The target was an HTH arsR-type domain-containing protein from Alphaproteobacteria.

Target sequence: MTQTTLPVFDETTTTEDMDRMVRNAERACNFLKSIAHEGRMMILCHLATGEKSVTELEDLLSARQAAVSQQLGRLRMEGLVQPRRDGKTIYYSLTDDRPKKIMEVVYDLFCNDD

Starting binder sequence: SREAEIMALINLLIAAIAFLVKDNEEYRKKFEEIIEAFISGEKSKKEIAKELFELFMEVAKAEEEEENQ

This is the structural model for those sequences.
Amino acid sequence: MTQTTLPVFDETTTTEDMDRMVRNAERACNFLKSIAHEGRMMILCHLATGEKSVTELEDLLSARQAAVSQQLGRLRMEGLVQPRRDGKTIYYSLTDDRPKKIMEVVYDLFCNDD
Amino acid sequence: SREAEIMALINLLIAAIAFLVKDNEEYRKKFEEIIEAFISGEKSKKEIAKELFELFMEVAKAEEEEENQ
């Protein structure tokens, strides 16, 4: 099954599609707000390559532990990351594939050009 | 495909920005300019997605600052 190539403001959009767009606007806004912070976006970009501890994220972001932990807490509340305890260390990873795919596109737009 | 993924992001951003900017004339003008460039084919899909994402970040940041006052 091939993806539709022109889904944006198409005059052939059905009433059902328009209703879904209205309902999805709030969801889209909430999701984008959760990632529309430089620190949170960078955390998500790094987690797209695999789970990481808070210490690893501190090093990658050159940020203080409290700031990283605060941003991870907000991402966890939004359901975007999940913790895994291994002894005294806590690792974070993305919750599913859908945030990964969106974050990969965002990463490509800002960090890679292809 | 990568192009399909970029279009999905563009659709997501358009919906979110349209939801947020209805009462701010400056942001609405910026949004409309980006949409006009997209429709005209003046800019690539990657450029449009980047501009839309940057606009969304600007609007979301401004709203967060207003709530903190």

All structures were computed models of the binder with its target, so the binding outcomes are predictions rather than measurements.

## Candidate 1: A16E/F56H/M57R

Three nonpolar binder residues became polar or charged. Ala16, on helix 1, had rested against target Cys29. On helix 3, Phe56 had covered target Leu32, Lys33 and Ala36, and Met57 had met target Ala36 and Met41.

The modelled interaction got weaker than in the starting design, which remained the running best. The candidate could not be placed reliably, perhaps because burying polar groups on this largely nonpolar surface was costly.

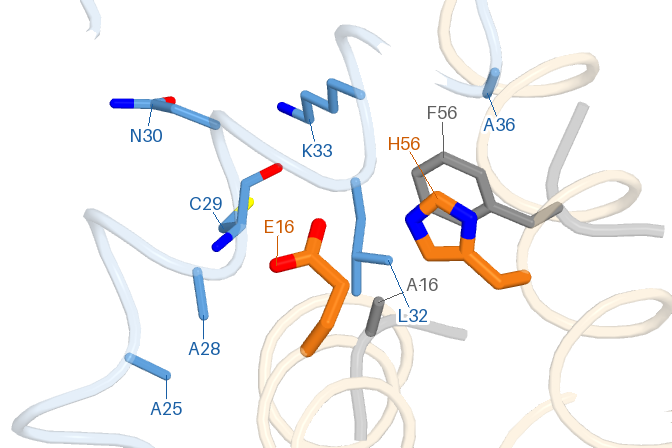
Binder mutations A16E/F56H, with old side chains in gray and new ones in orange, near target Cys29, Leu32, Lys33 and Ala36 in blue. Throughout, dashed lines are the polar contacts of just the one model drawn; only those that persist from model to model count as bonds in the text.

## Candidate 2: E5R/M7G/E64A

On binder helix 1, Glu5 had grazed target Val105 and Met7 had no lasting partner. On helix 3, Glu64 had formed a salt bridge with target Arg74.

The combination was computed to be unfavorable, and its binding geometry was uncertain. Alanine cannot form that bridge and glycine tends to loosen helices, so either could have contributed.

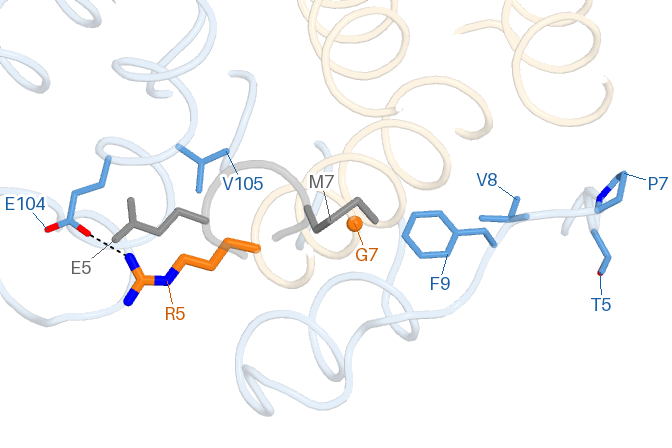
E5R/M7G near target Val8, Phe9, Glu104 and Val105.

## Candidate 3: N11F/K50V

Two polar binder residues became hydrophobic: Asn11, which had touched target Val8, and Lys50, which had lain against target Phe110.

The modelled interface deteriorated. No dependable arrangement emerged to explain why, although short, branched valine may have lacked the reach of lysine.

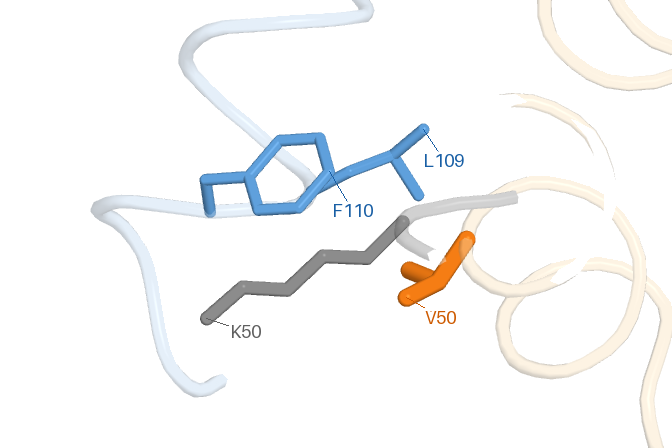
K50V beside target Leu109 and Phe110.

## Candidate 4: I17L/E54L/F56L

Leucine went into three binder positions. Ile17 had made no consistent contact, Glu54 had leaned on target Phe110, and Phe56 had covered target Leu32, Lys33 and Ala36.

The modelled interface improved, and all three mutations entered the running best. Leu54 kept target Phe110, plausibly suiting the ring better than a charged residue, while Leu56 kept target Leu32 and Ala36. The binder also shifted: its Ile6 reached target Leu109, Ala60 met target Lys33 and Glu64 bridged to target Arg40, while Leu12 and Ile14 gave up contacts. No single mutation could be credited.

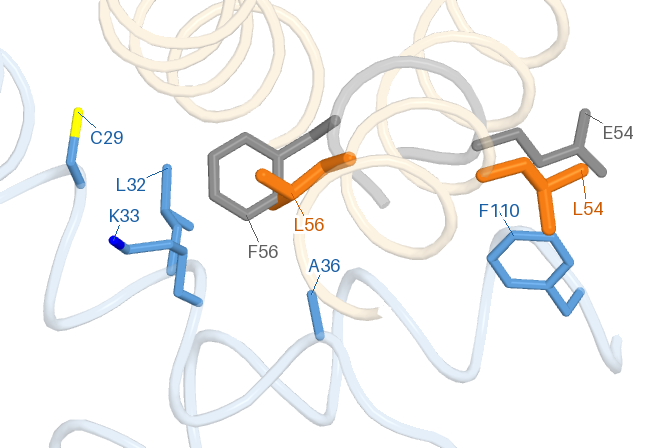
E54L/F56L with target Leu32, Lys33, Ala36 and Phe110.

## Candidate 5: F19V/L54I

Binder Phe19, against target Cys29, became valine, and Leu54, against target Phe110, became isoleucine.

The modelled interaction was essentially unchanged, so the running best stood. Both replacements kept their partners, suggesting that these sites tolerated different nonpolar shapes.

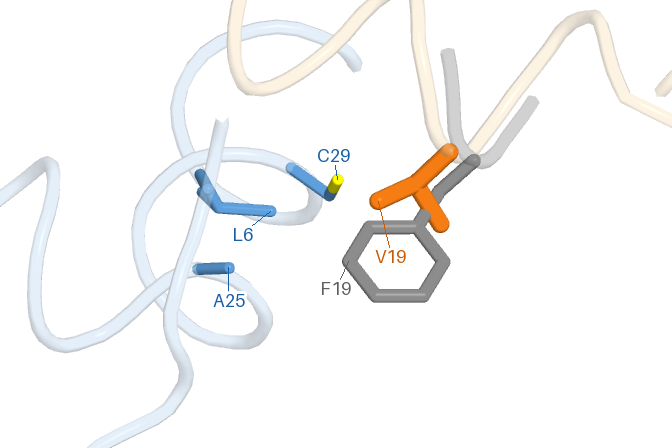
F19V near target Leu6, Ala25 and Cys29.

## Candidate 6: L9D/K50T/E64D

Binder Leu9 had brushed target Val105, Val106 and Leu109. Lys50 had contacted target Leu109 and Phe110, hydrogen bonding to the former's backbone, and Glu64 had paired with target Arg40 and Arg74.

This set was computed to be strongly unfavorable, and gave no trustworthy placement. Aspartate at position 9 probably brought a charge to a hydrophobic patch, while the other two shortened side chains may have fallen short of their partners.

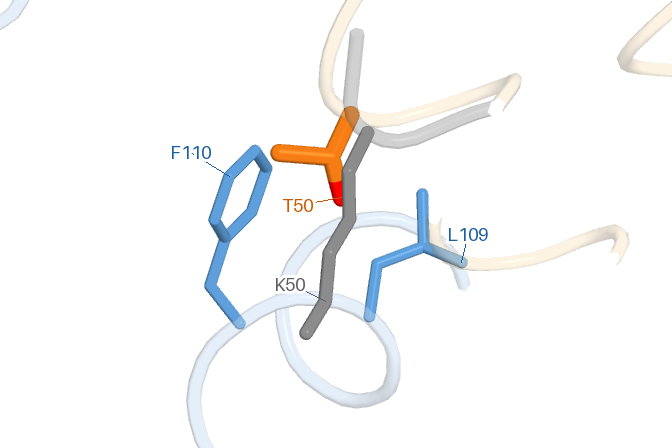
K50T, overlaid on the earlier design's pose, beside target Leu109 and Phe110.

## Candidate 7: R2Y/L20V

At opposite ends of binder helix 1, Arg2 had formed a salt bridge with target Asp108 and Leu20 had rested on target Lys33.

The result was a weaker modelled interaction. Tyr2 hydrogen bonded to target Asp108, and Val20 only skimmed target Cys29. Binder Phe53 gained target Ile35, but Ile6 lost target Leu109 and Lys46 lost its bridge to target Asp114. Reduced charge pairing and looser packing were both plausible causes.

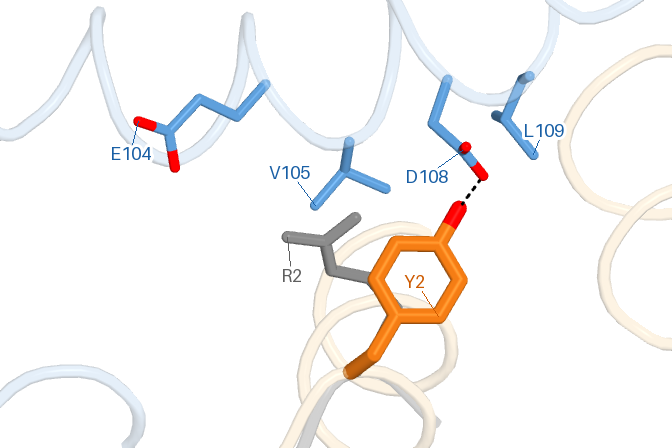
R2Y near target Val105, Asp108 and Leu109.

## Candidate 8: F19Y/L20F/L56P

Binder Phe19 and Leu20 had touched target Cys29 and Lys33, respectively, while Leu56 had sat against target Leu32 and Ala36.

The modelled interface deteriorated sharply, leaving the new contacts unresolved. Proline was the likeliest cause, since it lacks the backbone hydrogen that a helix needs and could have distorted helix 3 where it met the target.

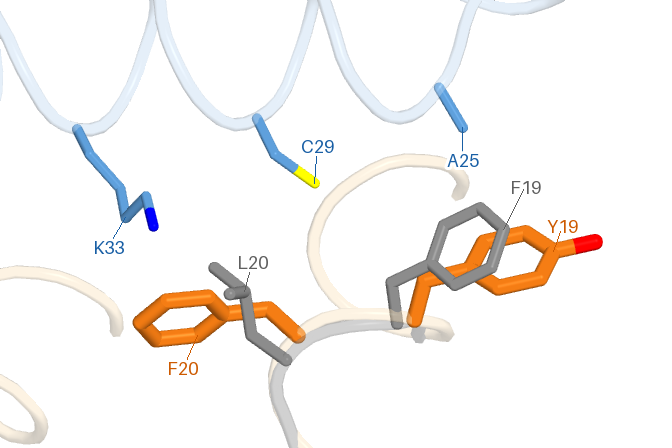
F19Y/L20F, overlaid on the earlier design's pose, near target Ala25, Cys29 and Lys33.

## Candidate 9: E63H/E64Q

Two negative charges left the end of binder helix 3. Glu63 had paired with target Lys33, and Glu64 with target Arg40 and Arg74.

The change was computed to be unfavorable. His63 found no stable partner and Gln64 merely brushed target Arg40, while binder Leu20, Lys46 and Ala60 also lost contacts. This basic region of the target apparently preferred acidic partners to merely polar ones.

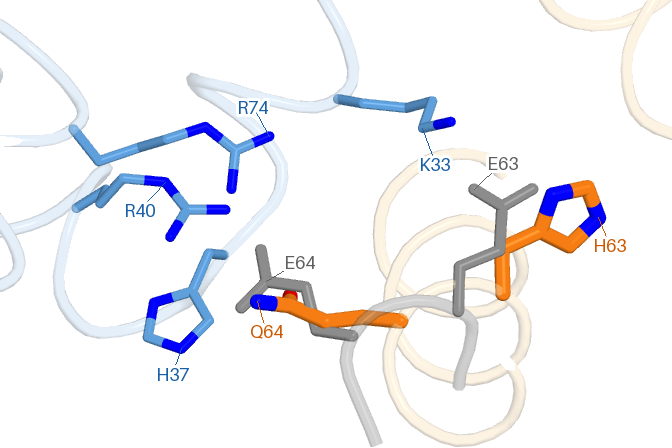
E63H/E64Q with target Lys33, His37, Arg40 and Arg74.

## Candidate 10: L9M/A15V/K46E

Binder Leu9 had lightly touched the patch around target Val105, and Ala15 had no regular partner. Lys46, on helix 3, had lain on target Leu109, hydrogen bonded to the backbone of target Asn112 and bridged to target Asp114.

The modelled interaction got weaker. Met9 settled against target Ile102 and Val105, and Val15 stayed unengaged, but Glu46 retained only target Leu109. Reversing a charge beside the target's acidic tail probably outweighed any gain in packing.

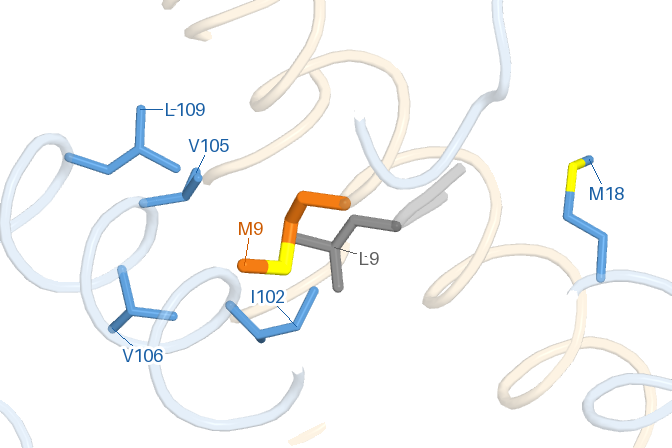
L9M among target Ile102, Val105, Val106 and Leu109.

## Candidate 11: K46A/M57R

Binder Lys46, the partner of target Leu109, Asn112 and Asp114, was trimmed to alanine. Met57, which had lain along target Ala36, His37 and Glu38, became arginine.

Together they were computed to be unfavorable. Ala46 hardly reached target Leu109, and Arg57 kept only target Ala36. Binder Leu9 drew closer to target Val106, Phe53 traded target Met41 for Ile35, and Arg2 lost its salt bridge. Both mutated sites shed partners, so either might have been responsible.

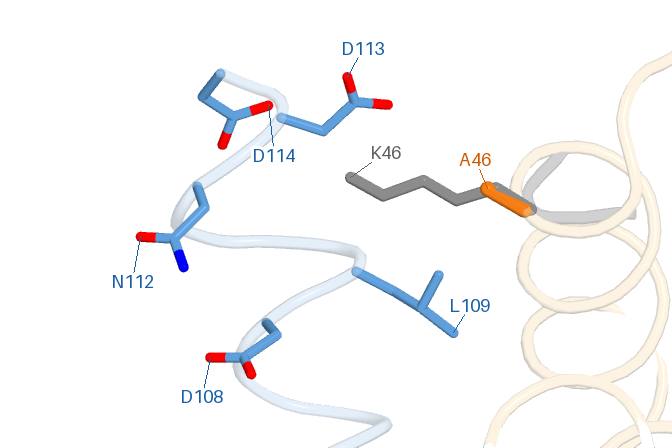
K46A near target Asp108, Leu109, Asn112 and Asp114.

## Candidate 12: E5M/M57H

Binder Glu5 had made only glancing contact with target Val105, whereas Met57 had fitted against target Ala36, His37 and Glu38.

The modelled interaction got much weaker, and the binder's position could not be established. A rigid, polar histidine ring may have fitted poorly where flexible methionine had lain, although E5M could also have contributed.

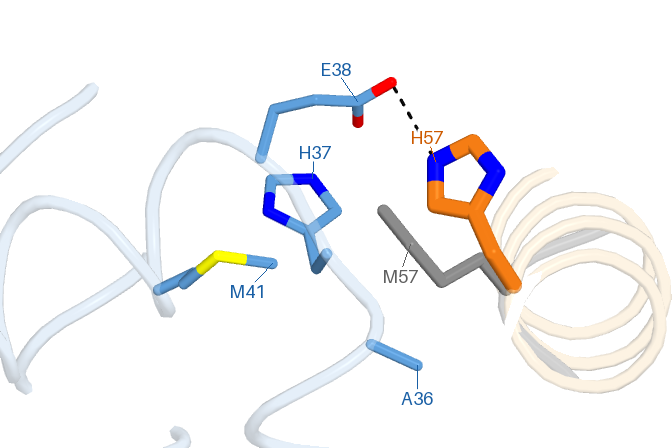
M57H beside target Ala36, His37, Glu38 and Met41.

## Candidate 13: L9F/K46R/L56F

Binder Leu9 had skimmed target Val105, Val106 and Leu109. Lys46 had engaged target Leu109, Asn112 and Asp114, and Leu56 had met target Leu32 and Ala36.

The mutations were computed to be roughly neutral and were not kept. Phe9 nestled against target Ile102, Val105, Val106 and Leu109, Arg46 bridged to target Asp108, and Phe56 added target Lys33. The binder shifted, gaining contacts along helix 1 but losing some from Ala60 and Glu64, including the bridge to target Arg40. Gains and losses may have cancelled.

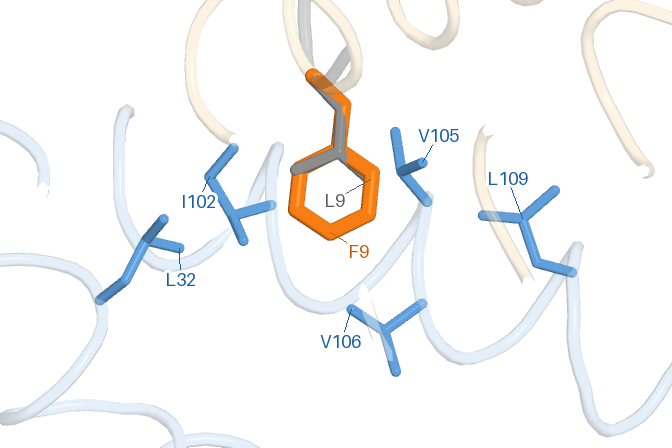
L9F, with the old binder overlaid on the new pose, among target Ile102, Val105, Val106 and Leu109.

## Candidate 14: L9F/K50R

Phenylalanine again replaced binder Leu9, which had loosely met target Val105, Val106 and Leu109. Arginine replaced Lys50, which had touched target Leu109 and Phe110 and donated a backbone hydrogen bond.

The modelled interaction got stronger, making this the running best. Phe9 engaged target Ile102, Val105, Val106 and Leu109, and Arg50 preserved the lysine's interactions, although binder Ile6 lost target Leu109. The larger ring probably filled the hydrophobic patch better, but its effect was not separated from that of arginine.

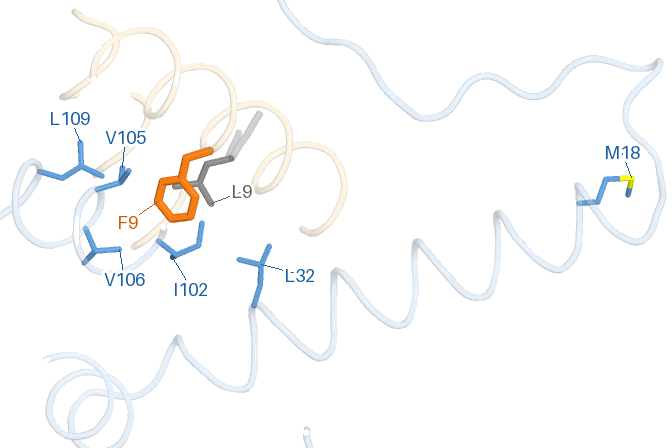
L9F with target Leu32, Ile102, Val105, Val106 and Leu109.

## Candidate 15: F53I/L54Y

In the middle of binder helix 3, Phe53 had spanned target Ala36, Met41, Val106 and Phe110. Its neighbor Leu54 had also touched target Phe110.

The modelled interface deteriorated markedly. Ile53 reached only target Met41 and Phe110, while Tyr54 kept the leucine's partner. The ring at position 53 had seemingly linked separate parts of the target in a way that isoleucine could not, though tyrosine may have added its own cost.

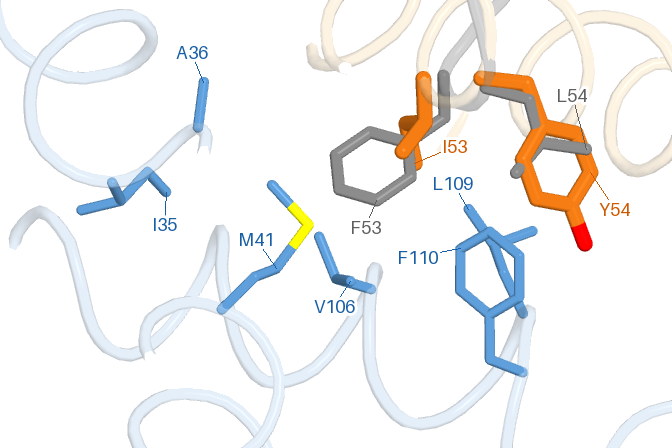
F53I/L54Y near target Ala36, Met41, Val106 and Phe110.

## Candidate 16: R2W/R50N/M57R

Binder Arg2 had paired with target Asp108, Arg50 had held target Leu109 and Phe110, and Met57 had contacted target Ala36, His37 and Met41.

Replacing them was computed to be highly unfavorable, with no clear binding arrangement. Possible causes included the lost salt bridge, the short reach of asparagine and a charge at a previously nonpolar contact.

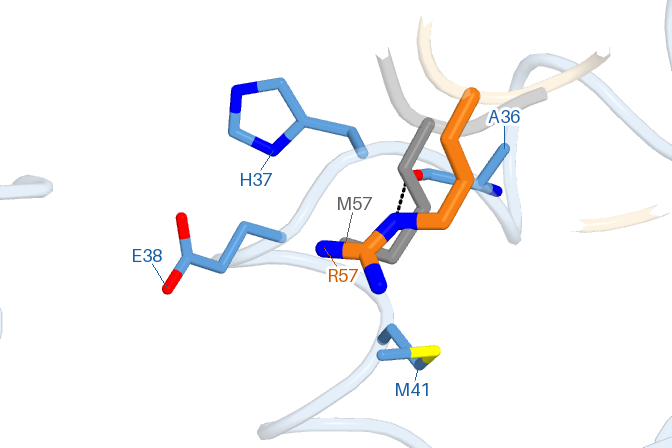
M57R beside target Ala36, His37, Glu38 and Met41.

## Candidate 17: F9V/F19Y

Two rings on binder helix 1 were mutated. Phe9 had covered target Ile102, Val105, Val106 and Leu109, and Phe19 had touched target Cys29.

A far weaker modelled interaction followed. Val9 retained only target Val105, Tyr19 stayed on target Cys29, and binder Met57 lost target Met41. The simplest reading was that valine left the hydrophobic patch underfilled.

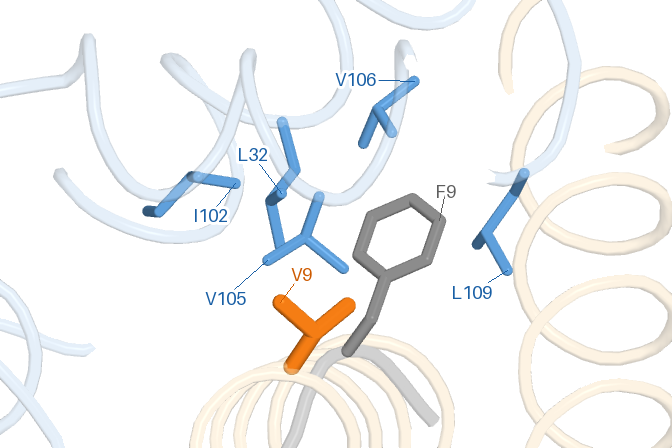
F9V among target Ile102, Val105, Val106 and Leu109.

## Candidate 18: A16G/F19Y

Binder Ala16 and Phe19, about a helical turn apart, had both rested on target Cys29. The first lost its methyl group and the second gained a hydroxyl.

The pair was computed to be favorable and joined the running best. Gly16 lightly touched target Ala25, Ala28, Cys29 and Leu32, while Tyr19 spread over target Ala25, Glu26 and Cys29. Tyrosine had not reached so widely in candidate 17, so removing the methyl may have allowed a closer approach, offsetting glycine's usual cost in a helix.

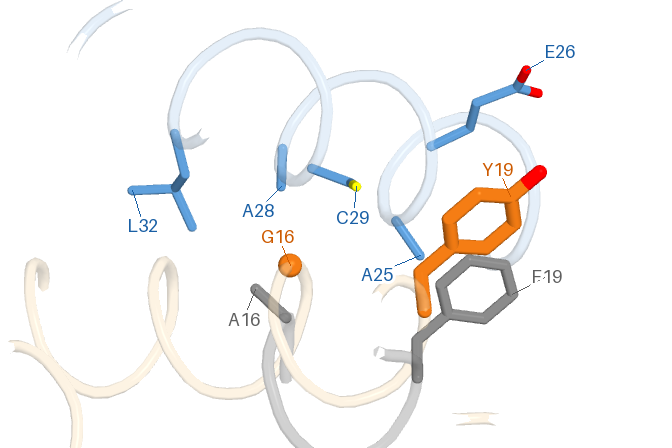
A16G/F19Y with target Ala25, Glu26, Ala28, Cys29 and Leu32.

## Candidate 19: Y19H/L54E

Binder Tyr19 had lain across target Ala25, Glu26 and Cys29. Leu54, which returned to the original glutamate, had leaned on target Phe110.

The modelled interface deteriorated, and neither mutation was kept. His19 touched only target Cys29, while Glu54 still met target Phe110. Both the smaller ring and the charge beside an aromatic surface could have mattered.

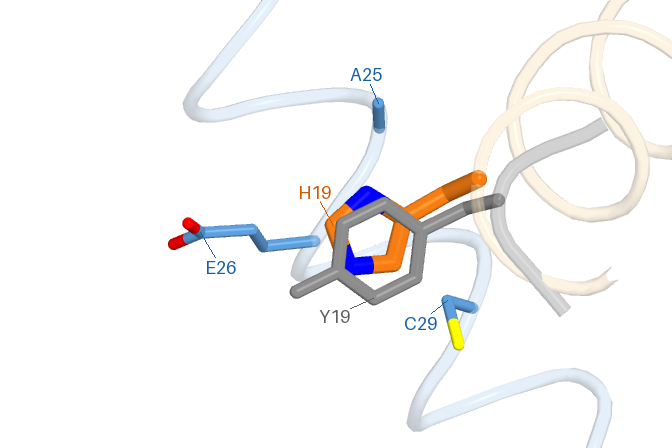
Y19H near target Ala25, Glu26 and Cys29.

## The design and its lessons

Candidate 18 was the overall best. It carried L9F/A16G/I17L/F19Y/K50R/E54L/F56L, and its confidently modelled interface was greatly improved over the start.

Final binder sequence: SREAEIMAFINLLIAGLAYLVKDNEEYRKKFEEIIEAFISGEKSKKEIARELFLLLMEVAKAEEEEENQ

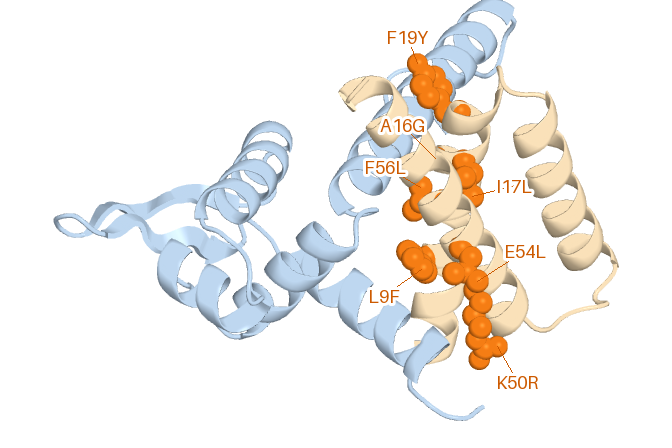
The whole final complex, with the target in pale blue, the binder in pale orange and side chains that differ from the start as orange spheres.

The predictions favored a hydrophobic center built from binder helices 1 and 3. Phenylalanine suited position 9, against target Ile102, Val105, Val106 and Leu109, and position 53, between target Met41, Val106 and Phe110. Nonpolar Leu54 faced target Phe110, while binder Leu12, Leu13 and Leu56 gathered around target Leu32. Flexible Met57 suited target Ala36, His37 and Met41. Near target Cys29, the preferred combination was a tiny residue at binder position 16 with tyrosine at 19.

Around that center, the predictions favored long side chains of complementary charge. Binder Arg2, Lys46 and Arg50 faced target Asp108 or Asp114, while binder Glu63 paired with target Lys33 and Glu64 with target Arg40 and Arg74. Binder Glu5 and Glu67 added bridges to target Lys101 and Arg74, respectively.

Because mutations always came in groups, these individual preferences remained inferences. Within that limit, the predictions argued against small or charged residues at binder position 9, a smaller side chain at 53, arginine or histidine at 57, proline within helix 3, and shortening, neutralizing or reversing the charged side chains at the rim.